# Side-chain replacements in a nanobody directed at a mannitol transporter domain

A methionine flanked by glycines marks the site, placing a long, flexible, nonpolar side chain at the end of a loop just before a helix begins. It belongs to the target, the PTS EIIB type-2 domain of the mannitol-specific EIICB component of the Mycoplasma pneumoniae phosphotransferase system. The binder is a 124-residue nanobody (VHH). All structures and binding effects described here come from prediction rather than measurement.

Target sequence: SQVTFVCDAGMGSSTMGAAIFRKELKNQNIEDITVINKAIVDLKDEKVIITISQLYDRVKAKRADATIYTINQFLDKQGYLTIIEKIKNEKN

Starting nanobody: QVQLQESGGGLVQAGGSLRLSCTTSGFTSNNYVLSWFRQAPGEEREFVGAIFVEDDVTDYADSVKGRFTISRDNAKNTFYLQMNSLKTEDTAVYYCAKNSVTGDYWNPGSVAYWGQGTQVTVSS

Predicted structure:
Amino acid sequence: SQVTFVCDAGMGSSTMGAAIFRKELKNQNIEDITVINKAIVDLKDEKVIITISQLYDRVKAKRADATIYTINQFLDKQGYLTIIEKIKNEKN
Amino acid sequence: QVQLQESGGGLVQAGGSLRLSCTTSGFTSNNYVLSWFRQAPGEEREFVGAIFVEDDVTDYADSVKGRFTISRDNAKNTFYLQMNSLKTEDTAVYYCAKNSVTGDYWNPGSVAYWGQGTQVTVSS
Repeated sequence: SQVTFVCDAGMGSSTMGAAIFRKELKNQNIEDITVINKAIVDLKDEKVIITISQLYDRVKAKRADATIYTINQFLDKQGYLTIIEKIKNEKN
Repeated sequence: QVQLQESGGGLVQAGGSLRLSCTTSGFTSNNYVLSWFRQAPGEEREFVGAIFVEDDVTDYADSVKGRFTISRDNAKNTFYLQMNSLKTEDTAVYYCAKNSVTGDYWNPGSVAYWGQGTQVTVSS
């Protein structure tokens, strides 16, 4: 499956956020999730998205049918742990 | 009080390597970003790379990716910037900087604390 980190153009912090998320997936031995980064303008058919609260409305407008998780800022390790648990629970 | 002091700058030939140090004091937690910036004469400060200290996760500017590496020695409260395959365009004053996790670590306008800088000169 795929999780897409979404930023606005000119906001670079999502790169480090994706790296934190990848490291935590590795720490939990989760190997079936691919993490990518995209700008809002490049979104097309992504199904699971992580972004910051400030971008939620814009991302939702572009990807209304996606599952969108938000965090208050991209360096939020605890937020990523919570999101990972939600993803695991949805897989059953 | 938060303090940052860079050292290890100097003159090096293109293709060479240099390791900069950033000694830190007055930090009360690991929940911060330690960044490196550089400033060439007549230019704005430019992002080089950063480490989110809590998780040891790094990010680098495209111009240095693959050549520069940030590491740390927790016992000495010191961060390092290892610079390999140096080019003349790497000539600059290098600064270490502390950011909160809520700031844009790549943006010099978001920096909470700056070091005083160390000069790196790469000759051809």

Numbering runs sequentially along each chain and follows no antibody convention. In the starting binder's CDR2 loop, F52 rests on target I20, V57 on target A19 and I20, and D59 on target T15, while D55 makes a backbone hydrogen bond to target K23 and a salt bridge with target K77. In CDR3, V101 meets target L75, Y105 lies against target S13 and M16, and W106 covers target G10, M11 and G12. Each variant is built on, and compared with, the best design so far, called the incumbent.

## D104→V

If D104→V is introduced, the predicted verdict for binding is essentially no change. The binder's aspartate only grazes target S13. Valine removes its charge and offers a branched nonpolar surface, but the variant cannot be placed reliably on the target, so its contacts are unknown. The starting design remains the incumbent.

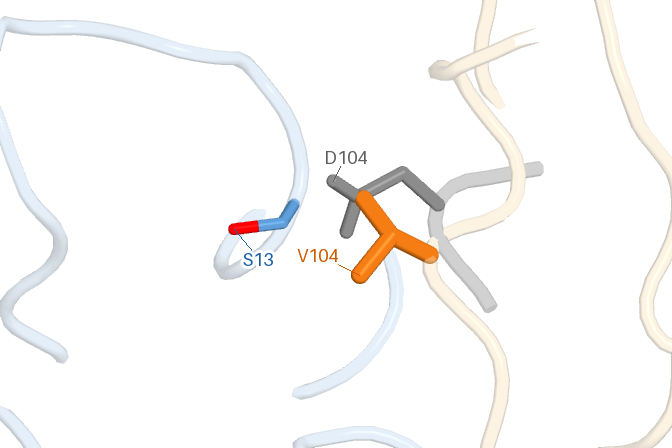
D104→V beside target S13, with the old side chain in gray, the new one in orange and target residues in blue. Each close-up shows one of several predicted models, with close polar atoms joined by dashes; the text counts only contacts that most of the models share.

## D55→N, T58→N, D104→S and W106→H

Under the variant combining D55→N, T58→N, D104→S and W106→H, interaction with the target is predicted to be disfavoured. The binder gives up the charge that pairs with target K77 and shrinks the ring covering the target's methionine loop, whereas T58 and D104 have little contact to lose. Either larger change could be responsible, but no dependable pose emerges, and the variant is dropped.

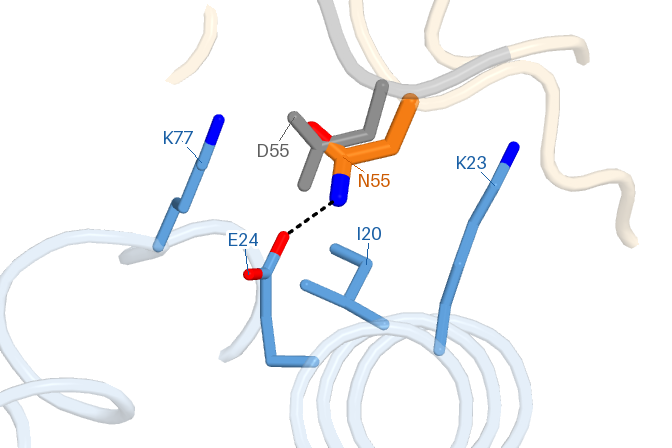
D55→N with target I20, K23, E24 and K77.

## T102→K

Swapping in T102→K is expected to leave the nanobody about as good a binder as before. Threonine scarcely reaches target Q73, while lysine lies against it, and both K102 and binder V101 gain backbone hydrogen bonds to it. Binder D59 also picks up target G12 and M16, but W106 loses target G10 and M11. These gains and losses may cancel, and the lysine is not retained.

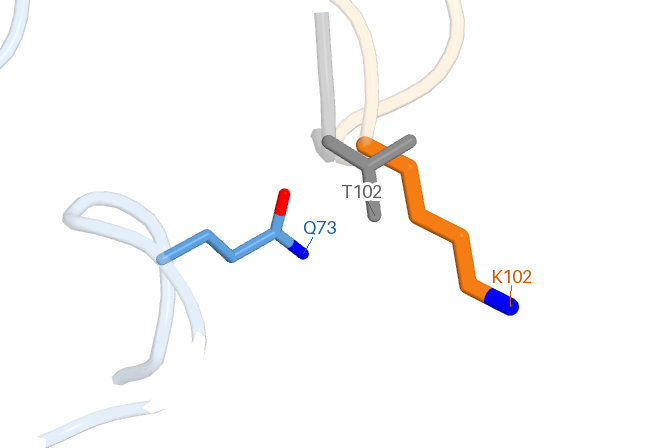
T102→K beside target Q73.

## D55→E

The computed effect of D55→E on target engagement is an improvement over the incumbent. Glutamate preserves the backbone hydrogen bond to target K23 and the salt bridge with K77, adding a salt bridge with K23 and contact with target I20. Its extra methylene plausibly lets the carboxylate reach both lysines while the aliphatic stem leans on the isoleucine. Binder Y105 also gains a hydrogen bond to the backbone of target G12. This variant becomes the incumbent.

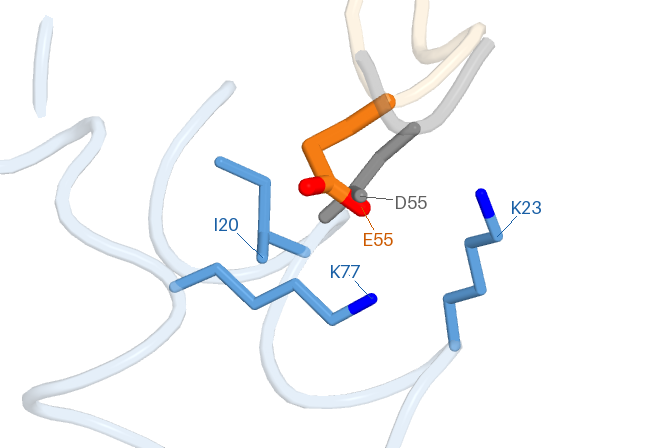
D55→E among target I20, K23 and K77.

## F52→Y, T102→S, Y105→H and S110→D

Should the binder carry F52→Y, T102→S, Y105→H and S110→D, its predicted affinity holds roughly steady. Y52 touches target M16, I20 and L75, as the incumbent's phenylalanine does, suggesting that either ring suits this patch. H105 stays against target S13 and M16 but trades the hydrogen bond to G12 for simple contact. Binder S102 remains marginal and D110 has no lasting partner. Elsewhere, binder D104 gains target M11 and a hydrogen bond to the G12 backbone, and binder D59 gains target M16. The incumbent stands.

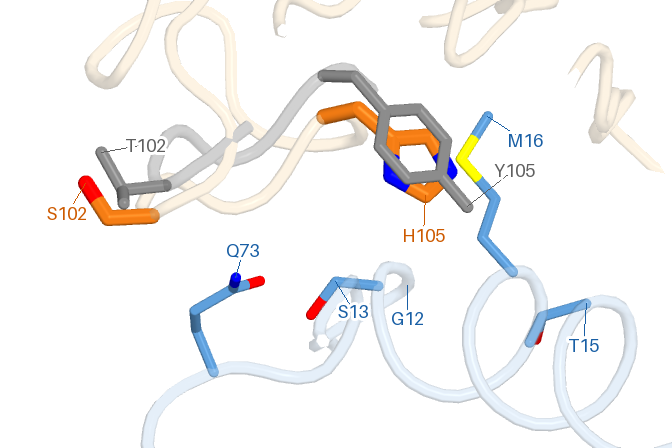
Y105→H and T102→S with target G12, S13, T15, M16 and Q73.

## V101→P, T102→S, G103→N and A112→D

If V101→P, T102→S, G103→N and A112→D are introduced, the modelled verdict for binding is a slight improvement. The contacts do not explain it. Proline meets target L75 as valine does, S102 still only brushes target Q73, N103 loses a faint contact with target S13, and position 112 remains without a steady partner. Proline may stiffen CDR3 in a useful shape, though its contribution is not isolated. All four replacements pass into the new incumbent.

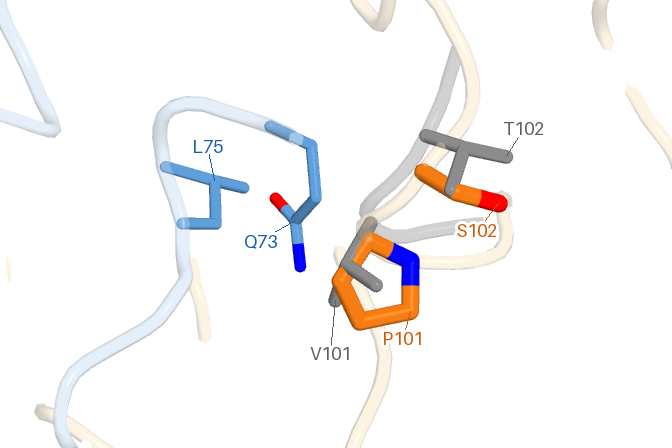
V101→P and T102→S with target Q73 and L75.

## E55→D

Under the E55→D variant, the modelled interaction is disfavoured. In this incumbent, binder E55 forms a salt bridge with target K23 and lies against I20 and K77, despite the nearby negative charge of target E24. Aspartate keeps the I20 contact and the backbone hydrogen bond but pairs with K77 instead. A new backbone hydrogen bond from binder S102 to target Q73 does not compensate. Glutamate stays, and its reach again appears useful.

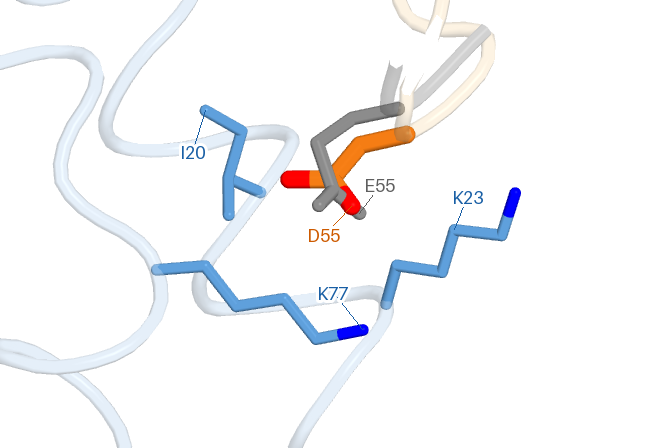
E55→D among target I20, K23 and K77.

## F52→V, D59→Y, P101→T and W106→F

Swapping in F52→V, D59→Y, P101→T and W106→F is predicted to leave a far weaker binder. Smaller side chains replace F52, which spans target M16, I20 and L75, and W106, which covers target M11 and G12. A bulky ring replaces the aspartate beside target T15, and a polar residue replaces the proline beside L75. Lost nonpolar coverage is a plausible cause, but there is no trustworthy pose to support it. None is kept.

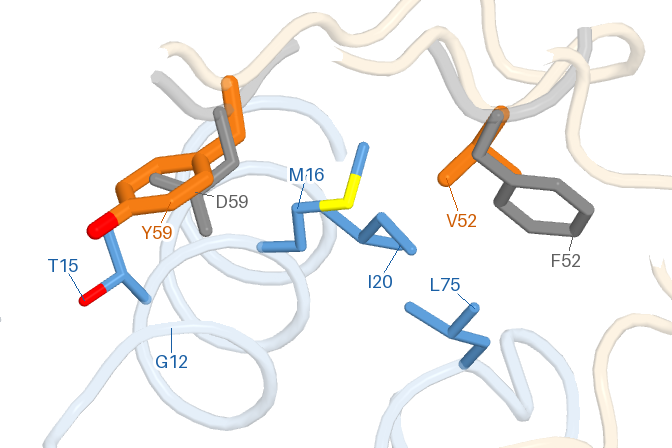
D59→Y and F52→V with target G12, T15, M16, I20 and L75.

## F52→Y, E55→D, P101→V and D104→N

With F52→Y, E55→D, P101→V and D104→N, computed target engagement is reduced relative to the incumbent. Y52 loses target L75, D55 loses target I20 and shifts its salt bridge from K23 to K77, and binder D59 leaves target T15. V101 still meets target L75, while N104 has no steady contact. Since E55→D is unfavourable alone, it probably contributes here. The variant is set aside.

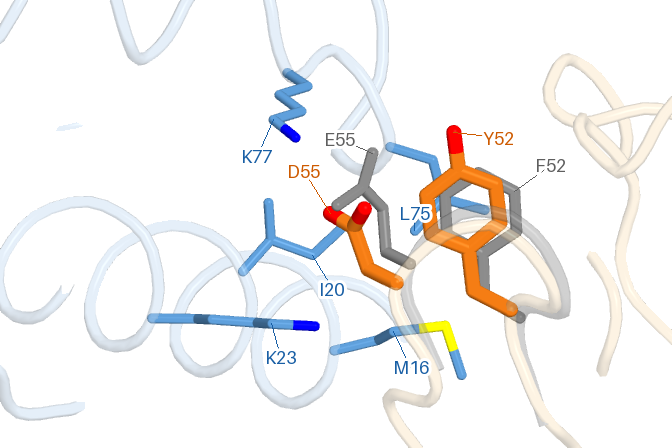
E55→D and F52→Y with target M16, I20, K23, L75 and K77.

## E55→Q

Should the binder carry E55→Q, its affinity is expected to stay about level. Glutamine has glutamate's length without its charge, and it lies against target M16 and L75 rather than I20, K23 and K77. Because the nanobody adopts a different pose, the tie does not show that the charge is dispensable in the original one. The incumbent keeps E55.

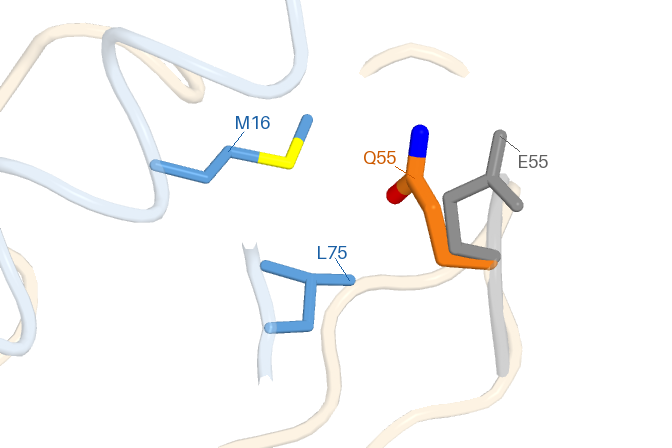
E55→Q with target M16 and L75, the old binder superimposed on the new pose.

## N99→I, S100→G, P101→V and G109→E

If N99→I, S100→G, P101→V and G109→E are introduced, the predicted verdict for binding is impairment. Binder positions 99, 100 and 109 have no stable target contact before or after, and 101 stays on target L75. Further away, binder W106 gains a hydrogen bond to the backbone of target M11, but E55 loses target I20 and Y105 loses its bond to target G12. An indirect change in loop shape may be responsible. The incumbent is unchanged.

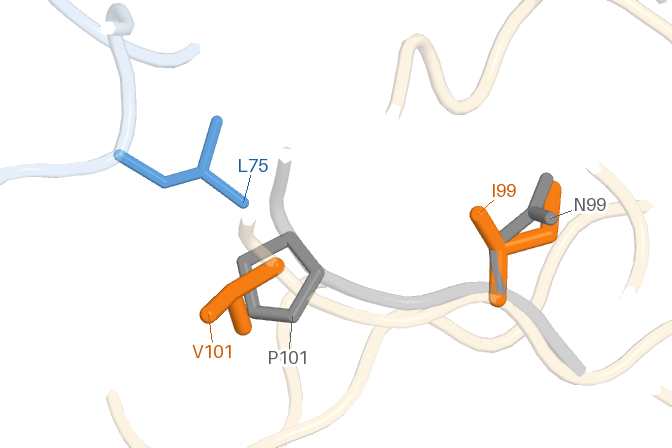
P101→V and N99→I with target L75.

## F52→V, E55→D, V57→D and T58→K

Under the variant bearing F52→V, E55→D, V57→D and T58→K, interaction is computed to be disfavoured. The nanobody sits differently: V52 touches target G12 and M16, D55 abandons the lysines, and both D55 and D57 hydrogen-bond to target S13. Binder position 58 remains peripheral. The incumbent's V57 lies on target M16, A19 and I20, where burying a carboxylate would probably be costly, although the four effects cannot be separated. The variant is discarded.

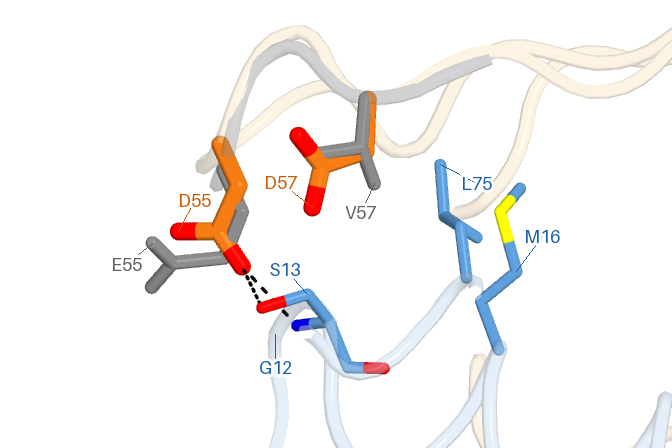
E55→D and V57→D with target G12, S13, M16 and L75, the old binder superimposed on the new pose.

## I51→W, F52→H, V57→W and W106→Y

Swapping in I51→W, F52→H, V57→W and W106→Y is expected to leave a much weaker binder. Tryptophans replace I51, which skims target M16, and V57, which fits against the target helix, while the rings at binder positions 52 and 106 become smaller and more polar. Crowding and poorer nonpolar contact are both possible, but the complex is too uncertain to tell. The incumbent stays.

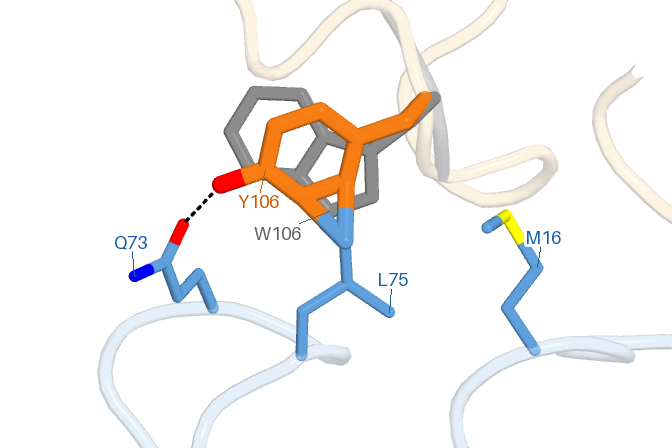
W106→Y with target M16, Q73 and L75, the old binder superimposed on the new pose.

## F52→D, E55→L, N99→T and P108→S

The predicted effect of F52→D, E55→L, N99→T and P108→S is a large reduction in target engagement. The binder acquires a charge where it faced target M16, I20 and L75, and loses one where it faced target K23. This mismatch seems a likelier cause than the changes at 99 and 108, which lack steady contacts in the incumbent, but no reliable pose is available. Nothing is carried forward.

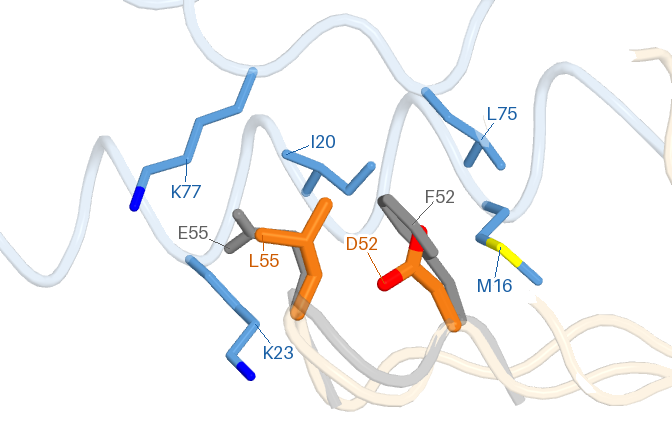
E55→L and F52→D with target M16, I20, K23, L75 and K77.

## E54→K, N99→M, D104→V and G109→E

Should the binder carry E54→K, N99→M, D104→V and G109→E, its predicted affinity rises sharply. Where D104 only grazes target S13, V104 nestles against target M11 and I52, and its backbone hydrogen-bonds to the backbones of target G12 and S13. Binder Y105 gains target G10 and M11, and W106 gains target M16. In exchange, binder F52 loses target M16, E55 its salt bridge with target K23, and Y105 its bond to target G12.

Valine plausibly suits this nonpolar spot and lets the main chain approach the start of the target helix. Yet D104→V alone makes little difference to the starting design. Any benefit therefore seems to depend on earlier replacements or on K54, M99 and E109, although none of these three touches the target steadily. All four enter the new incumbent.

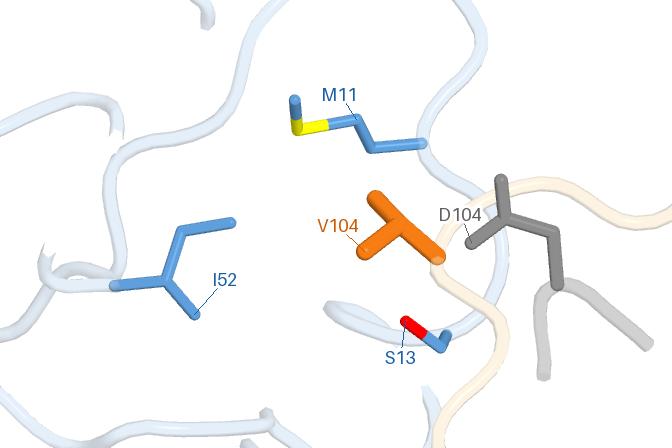
D104→V with target M11, S13 and I52.

## F52→D

If F52→D is introduced alone, the modelled verdict for binding is impairment. Phenylalanine spans target I20 and L75, whereas aspartate reaches only L75 and brings a charge to a nonpolar surface. Binder E55 is no longer close to the like charge of target E24, but that relief is apparently too small to compensate. F52 is retained.

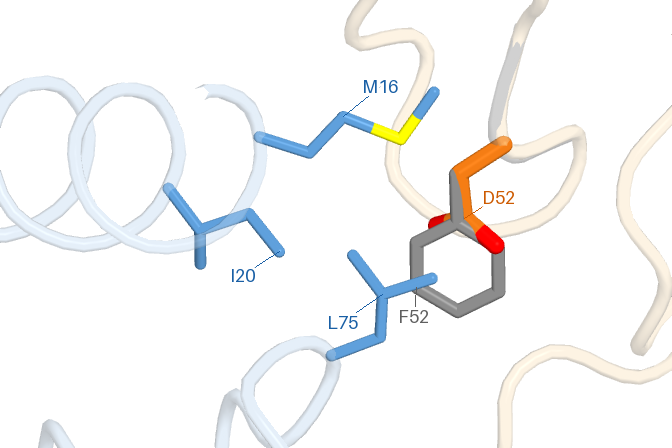
F52→D with target M16, I20 and L75.

## The resulting design

The best design overall carries E54→K, D55→E, N99→M, V101→P, T102→S, G103→N, D104→V, G109→E and A112→D. It is predicted to bind far better than the starting nanobody, and its interface is modelled with confidence.

Final nanobody: QVQLQESGGGLVQAGGSLRLSCTTSGFTSNNYVLSWFRQAPGEEREFVGAIFVKEDVTDYADSVKGRFTISRDNAKNTFYLQMNSLKTEDTAVYYCAKMSPSNVYWNPESVDYWGQGTQVTVSS

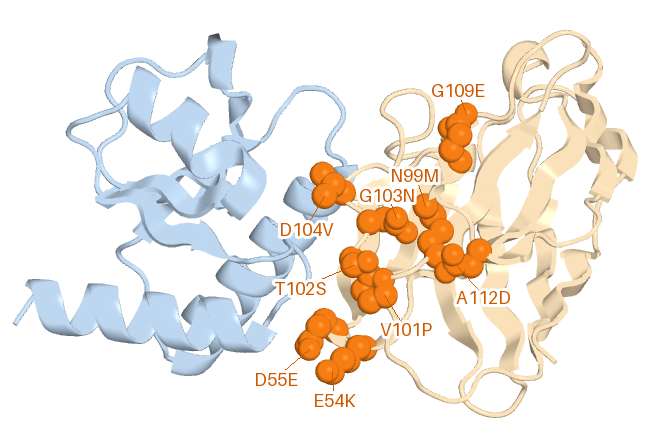
The whole final complex, with the target in pale blue, the binder in pale orange and side chains that differ from the start as orange spheres.

## What the target asks of a binder

In CDR2, the predictions favour nonpolar coverage of the target helix and its neighbouring loop, with an aromatic residue at binder position 52 over target I20 and L75, and a compact valine at 57 against target M16, A19 and I20. Binder D59 borders this patch at target T15 and M16. At position 55, glutamate outperforms aspartate in single replacements made in both directions, probably through its reach across target I20, K23 and K77, though its salt bridges are absent from the final model.

In CDR3, they favour a main chain that hydrogen-bonds to target G12 and S13, with valine at 104 against target M11 and I52 when the accompanying replacements are present. The binder's Y105 and W106 spread aromatic surface over the methionine loop and the start of the helix, while P101 rests on target L75.

The predictions argue most directly against aspartate at binder positions 52 and 55. With less certainty, because these replacements occur only in groups, they also discourage a small side chain at 52, charge or bulk at 57, and a smaller ring in place of W106.